# Engineering a minibinder against an Actinomycetes transcriptional regulator

The target is a transcriptional regulator from Actinomycetes.

Target sequence: MDESQEYTRYRQDAAVLAEIGRFLGPQVTRLTVRLSRDLAGTAIAAWERDEEGEVGRETPEQARVRDRAASLALIGLAVSDRGVASGDEVVVELDVTEVAAALLAAYDEDVIPLES

Starting binder: MSAEEIREFIEVLRTLYDLIQEELEESLAKEISSSDERRRRRVAIILLERLTRLIQKLERRLAELQ

In silico complex, binder last:
């Protein structure tokens, strides 16, 4: 997988994180989210890629995107460990770090769109 | 967002900041940490910085609306 494809995937992960943040909403009345099968699968896949570690040269924008993808991977771990299937969705309770990451992705002006 | 919605969001973000800060302090007090715990610490530090910046942006936007 080349570097360009890797950062394209990170941008997709960041957009998924933002979608989760929008489900929570700015008032955050609950920490439990219902994720579609596709979103849950994407989060789990981000965790399974095991992409932590040092990277070579990257722009500040690339670093922000990679950090957001790493945050989705934390949600993927939560889904894998404590998600409960409910029809075509997965129900999972998020902790405060996971909630904050999702809200920042959704409501920070620097959110990277899913595709373009 | 309305000014009321912005105020409410700022309160949520401050609450999240305080809770994350508390969890980070508890984690740093431990001398034994796993790879996953160190990853969560790094994420938490980044999130605290981003929360601060977002709150500042929202406060500026609120001032412009008033």
């Amino acid at each position: 997988m080349d570097e360009s494809q890797e950062y394209t995937r990170y941008r997709q992960d960041a957009a998924v994180l933002a979608e989760i943040g929008r489900f929570l909403g700015p008032q955050v009345t609950r920490l439990t989210v219902r994720l579609s099968r596709d979103l849950a699968g994407t989060a789990i896949a981000a965790w399974e890629r095991d992409e932590e570690g040092e990277v070579g040269r990257e722009t500040p924008e690339q670093a922000r995107v990679r950090d957001r993808a790493a945050s989705l991977a934390l949600i993927g771990l939560a889904v894998s460990d404590r998600g409960v299937a409910s029809g075509d969705e997965v129900v999972v309770e998020l902790d405060v770090t996971e909630v904050a990451a999702a809200l920042l992705a959704a409501y920070d002006e620097d959110v990277i769109p899913l595709e373009s | 967002m309305s000014a009321e919605e912005i105020r409410e969001f700022i309160e949520v973000l401050r609450t999240l900041y305080d809770l994350i800060q508390e969890e980070l302090e508890e984690s740093l007090a431990k001398e034994i940490s796993s790879s996953d715990e160190r990853r969560r610490r790094r994420v938490a530090i980044i999130l605290l910085e981003r929360l601060t910046r977002l709150i500042q942006k929202l406060e500026r936007r609120l001032a412009e609306l008033q």

All structures and effects on binding described here are computed predictions, not measurements.

## Mutant 1: L51F

Binder L51, in helix 2, rests against target L104. Its replacement by phenylalanine is strongly disfavored by the calculation, which finds no reliable binding arrangement. The ring is probably too bulky for this site. The starting design remains the running best.

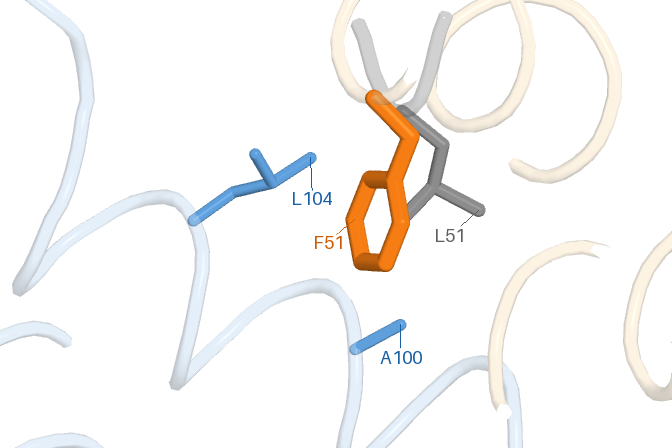
L51F near target A100 and L104, with the old side chain gray, the new one orange and target residues blue. In every panel, a dashed line is a polar contact in that particular model; the description keeps to bonds found in a majority of the models.

## Mutant 2: I20H/R50W

In helix 1, binder I20 touches target V96 and T97. In helix 2, R50 meets target L104 and pairs with D108, but lies near the similarly charged R68. Predicted affinity decreases sharply, and the binder cannot be placed with confidence. Histidine's polarity or tryptophan's size could be responsible.

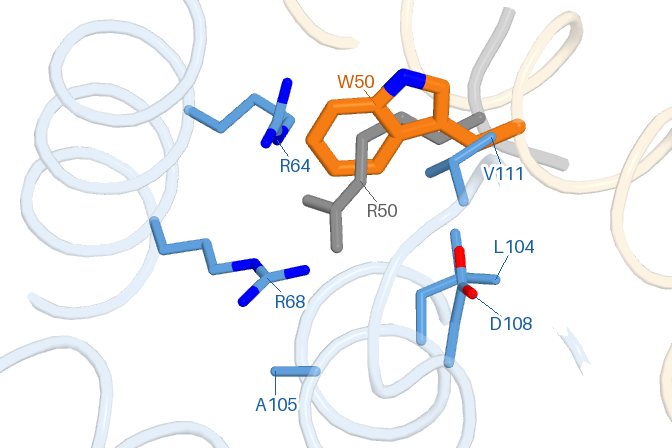
R50W beside target R68, L104 and D108.

## Mutant 3: R39L

Binder R39, in helix 2, lies against target W47 and forms a salt bridge with E52. This mutant is expected to be a stronger binder and becomes the running best. Leucine contacts target A70, A73 and L74 instead, a nonpolar patch that plausibly suits a compact hydrocarbon better than a long, charged side chain.

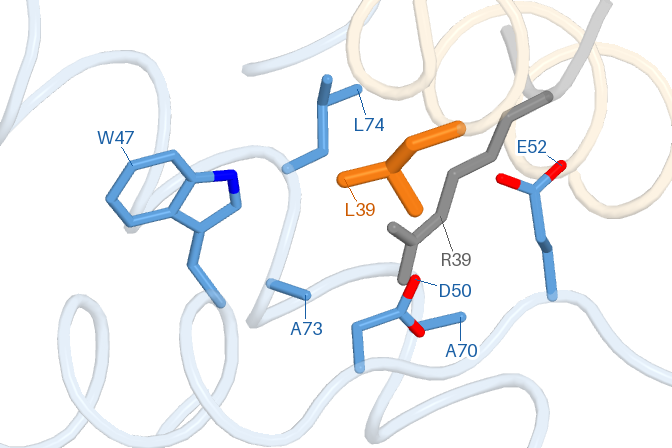
R39L among target W47, E52, A70, A73 and L74.

## Mutant 4: L16E/L54M/R61F

Binder L16, in helix 1, touches target V28 and A100. In helix 2, L54 grazes target L104 and Y107, while R61 hydrogen-bonds to the backbone of target L114. The calculation heavily disfavors the combination.

The binder shifts: E16 has no stable partner, M54 meets target A100, and F61 only brushes target V111. A charge facing nonpolar residues is a likely cause, though the other replacements may contribute.

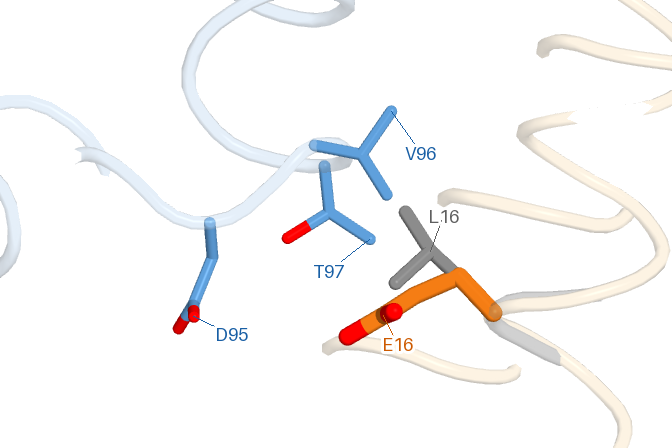
L16E near target D95, V96 and T97, with the old binder superimposed on the new pose.

## Mutant 5: L16Q/R42L/R50Y

Binder L16 contacts target V28 and A100, R42 in helix 2 pairs with target D50, and R50 engages target R68, L104 and D108. A much weaker binder is expected. No dependable complex emerges, so the cause is uncertain, but the mutant both makes a nonpolar contact polar and removes the charges behind salt bridges.

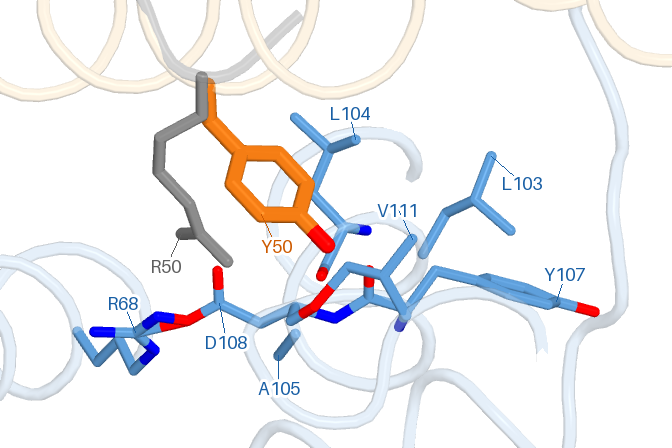
R50Y near target R68, L104 and D108, with the mutant superimposed on the earlier design's pose.

## Mutant 6: D36W

Early in helix 2, binder D36 hydrogen-bonds to target W47 and touches L77. Predicted affinity falls steeply. Tryptophan lies against both residues without the hydrogen bond, and binder R38 loses its salt bridge to target E52. The site seems better suited to a small polar group.

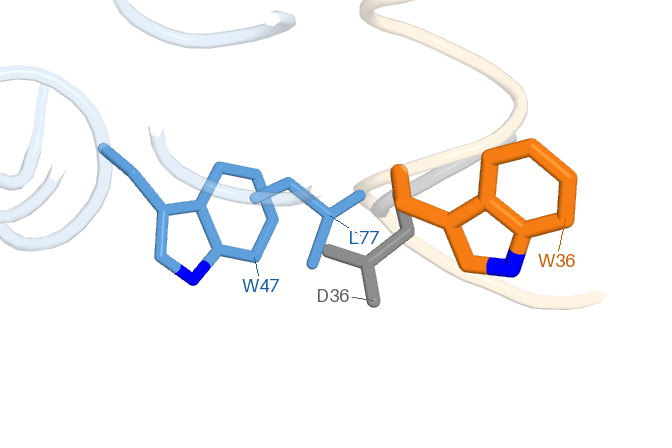
D36W next to target W47 and L77.

## Mutant 7: V12W

Binder V12, in helix 1, touches target V28. With tryptophan here, predicted affinity is essentially unchanged, and the replacement is not kept. The ring reaches target P26, Q27, V28 and L103, but binder T15 and L16 lose their contacts. The gains and losses may simply cancel.

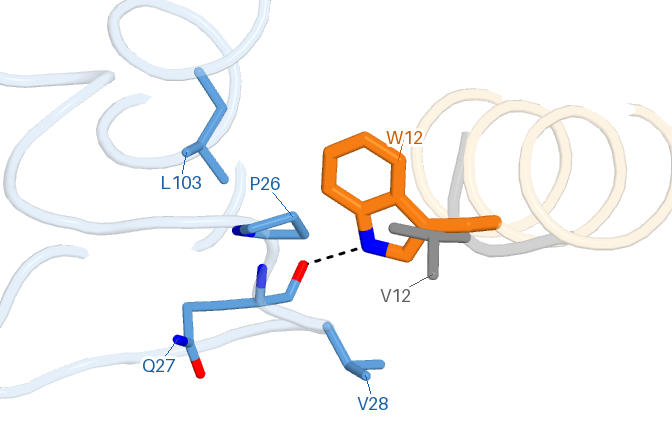
V12W among target P26, Q27, V28 and L103.

## Mutant 8: V12A/I46T

Binder V12 meets target V28, and I46 in helix 2 rests on target D67. The calculation shows no clear preference, so the running best still carries only R39L. Binder A12 and T15 lack contact with target V28, while T46 still reaches target D67. Neither original side chain appears essential.

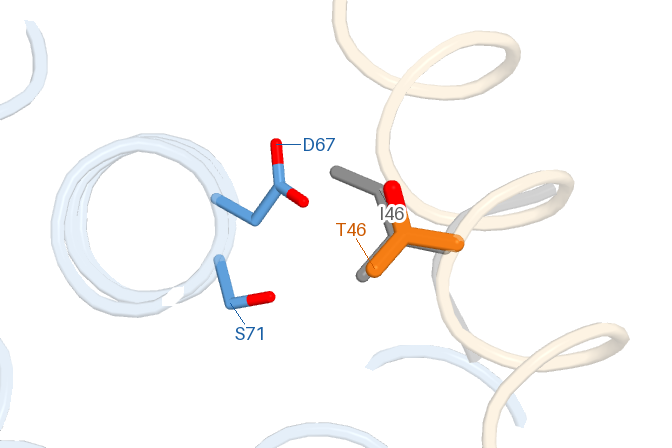
I46T beside target D67 and S71.

## Mutant 9: L13F/R50D/K57R

Binder L13, in helix 1, only skims target L103 and L104. R50 pairs with target D108 but sits near the positive R68, and K57, farther along helix 2, has no lasting contact. Predicted affinity increases, and all three replacements are carried forward.

F13 now touches target Y107, binder D50 forms a salt bridge with target R68, and R57 takes over target D108. Turning repulsion into attraction while keeping D108 paired is a plausible explanation, although the individual effects are not separated.

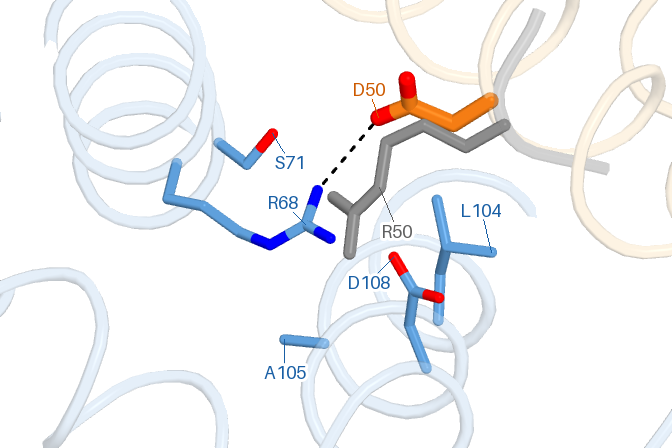
R50D with target R68, L104 and D108.

## Mutant 10: M1W/L16W/L51F

Binder M1, in the terminal loop, has no stable partner. L16 touches target V28 and A100, and L51 touches target L104. This mutant is strongly disfavored by the calculation.

W1 stays free, W16 spreads across target V28, T29, V96, V99, A100 and L103, and F51 adds target A100. These broader contacts do not explain the loss, but L51F is suspect because it was disfavored alone.

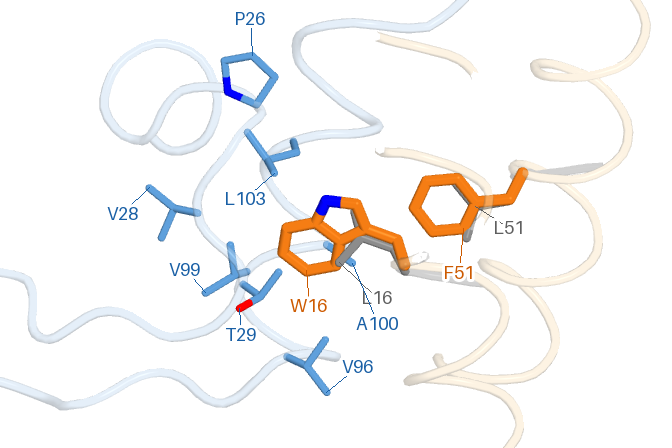
L16W and L51F with target V28, V96, A100 and L103.

## Mutant 11: L16F/D36N

Binder L16 contacts target V28 and A100, while D36 now touches only target L77. The calculation favors this pair, and both replacements join the running best.

F16 extends over target Q27, V28, V96, V99, A100 and L103, and N36 restores the hydrogen bond to target W47. Fuller coverage of a mostly nonpolar patch, the polar bond, or both could account for the gain.

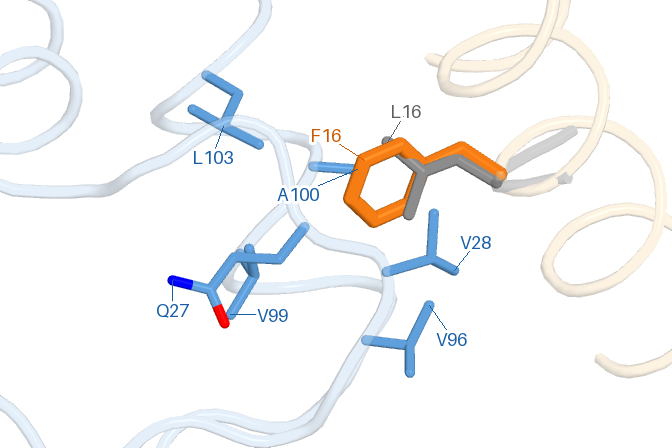
L16F among target Q27, V28, V96, V99, A100 and L103.

## Mutant 12: T15Y/R38N/R42K

Binder T15, in helix 1, touches target V28, while R38 and R42 form salt bridges with target E52 and D50, respectively. The expected result is a far weaker binder.

K42 preserves its bridge, but N38 loses contact. Y15 moves to target T29, and binder F13 leaves target L104 and Y107. The cost may lie in the missing charge pair or the disturbed packing of helix 1.

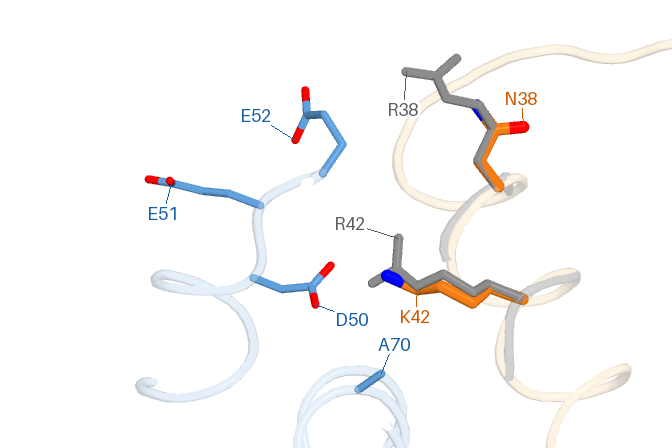
R42K and R38N near target D50, E51 and E52.

## Mutant 13: T15Y/F16V/E23W/R57Y

Binder T15 touches target V28, and F16 covers the patch around target A100. E23 in helix 1 hydrogen-bonds to target T97, and R57 pairs with target D108. Predicted affinity decreases.

Y15 and W23 find no steady partners, V16 retains only target V28, and Y57 exchanges its salt bridge for contact with target I112. Reduced packing and lost polar interactions may both contribute.

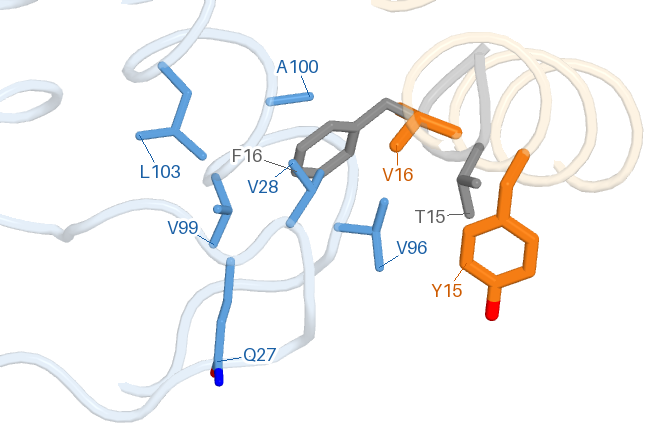
F16V and T15Y with target V28, V96, A100 and L103.

## Mutant 14: I20Y/V43I/L47F

Binder I20 touches target T97. In helix 2, V43 meets target A70, S71 and L74, and L47 meets target T97, A101 and L104. The calculation disfavors this mutant by a wide margin.

Y20 hydrogen-bonds to the target backbone at T97 and A101, I43 keeps the same partners, and F47 trades target T97 for S71. Meanwhile, binder N36 loses its hydrogen bond and F16 part of its packing. Added bulk may keep the helices from seating well.

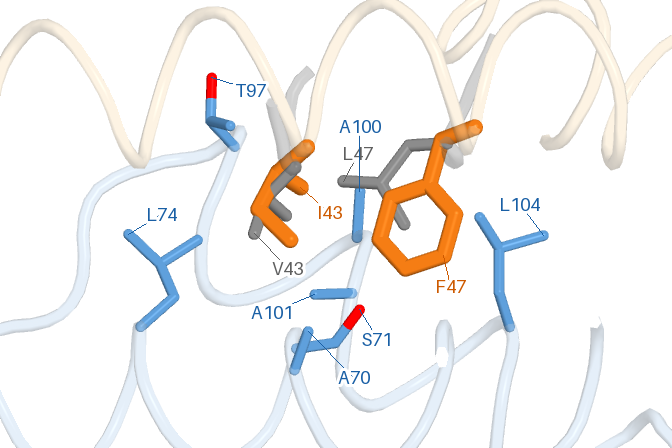
L47F and V43I against target A70, S71, L74, A101 and L104.

## Mutant 15: R42Q/L47F/L51V

Binder R42 pairs with target D50, L47 contacts target T97, A101 and L104, and L51 also touches target L104. There is a large decrease in predicted affinity, leaving mutant 11 as the running best.

Q42 gives up the salt bridge, F47 lies on target A100 and L104, and V51 keeps its partner. Binder N36 again loses its hydrogen bond. That recurrence casts suspicion on L47F, although it is never tested alone.

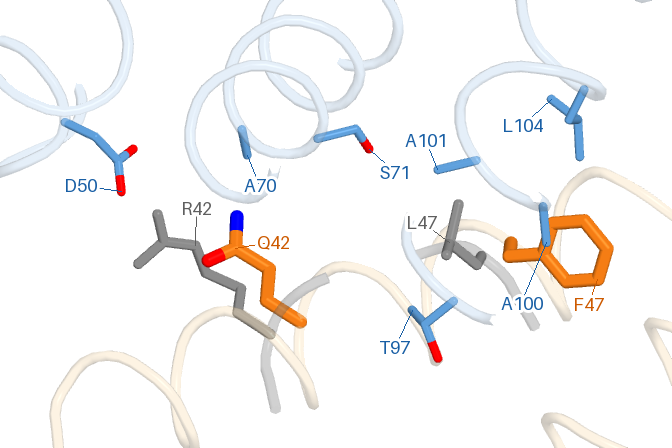
L47F and R42Q with target D50, A70, A100 and L104.

## Mutant 16: F9L/V12I/L51T/R61I

In helix 1, binder F9 touches target P26 and Y107, and V12 now meets target P26. L51 rests on target L104, and R61 grazes target P113. The mutant is expected to bind more strongly, and all four replacements are kept.

L9, I12 and T51 retain the same partners, while I61 brushes target I112. Binder F13 gains target L103, and binder D50 and L54 gain target L104. Smaller side chains at 9 and 51 may let their neighbors settle closer, but no single replacement can be credited.

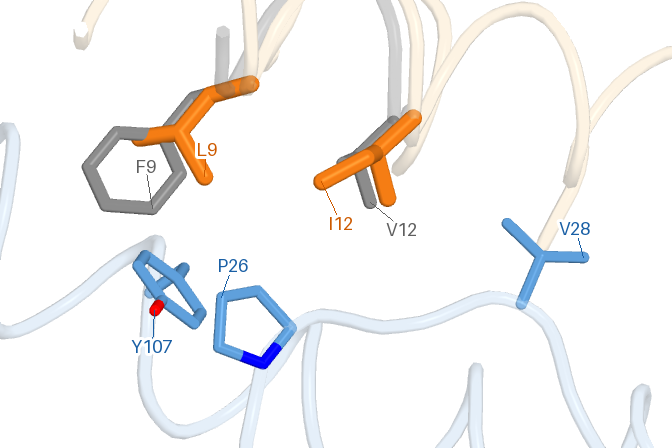
F9L and V12I near target P26, V28 and Y107.

## What the target wants from a binder

Mutant 16 is the overall best, with far higher predicted affinity than the start and a confidently modelled interface. It carries F9L/V12I/L13F/L16F/D36N/R39L/R50D/L51T/K57R/R61I.

Final binder: MSAEEIRELIEIFRTFYDLIQEELEESLAKEISSSNERLRRRVAIILLEDTTRLIQRLERILAELQ

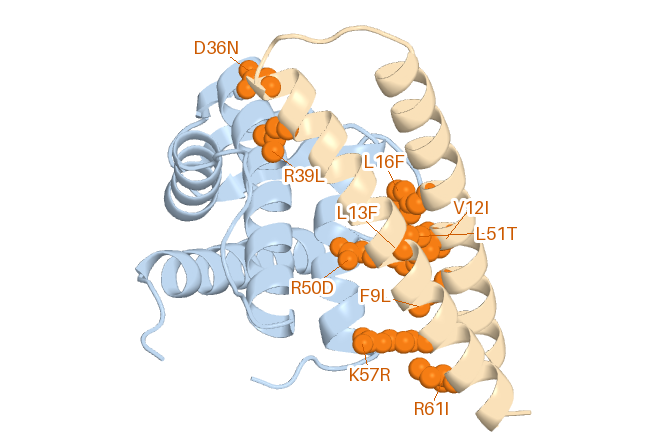
The final complex, with the target pale blue, the binder pale orange and side chains that differ from the start as orange spheres.

The predictions favor a closely fitted nonpolar core. Binder F13 and F16 cover the target surface around V28, A100, L103 and Y107, while L47 and L54 meet target L104. Leucine at binder position 39, the only gain shown in isolation, joins V43 on the target helix bearing A70, A73 and L74. Binder position 51 accommodates leucine or threonine, and position 12 tolerates a wide range of sizes.

Around this core, the favored designs match polar groups locally. Binder N36 hydrogen-bonds to target W47, and arginines at 38, 40, 42 and 57 face acidic target residues. Binder position 50 instead carries an acid, opposite target R68.

The calculations argue most directly against phenylalanine at binder position 51 and tryptophan at 36. Combined replacements also suggest avoiding polar or small residues at 16, a ring at 47, and loss of positive charge at 38 or 42. Larger side chains often add contacts without raising predicted affinity, so fit appears to matter more than size.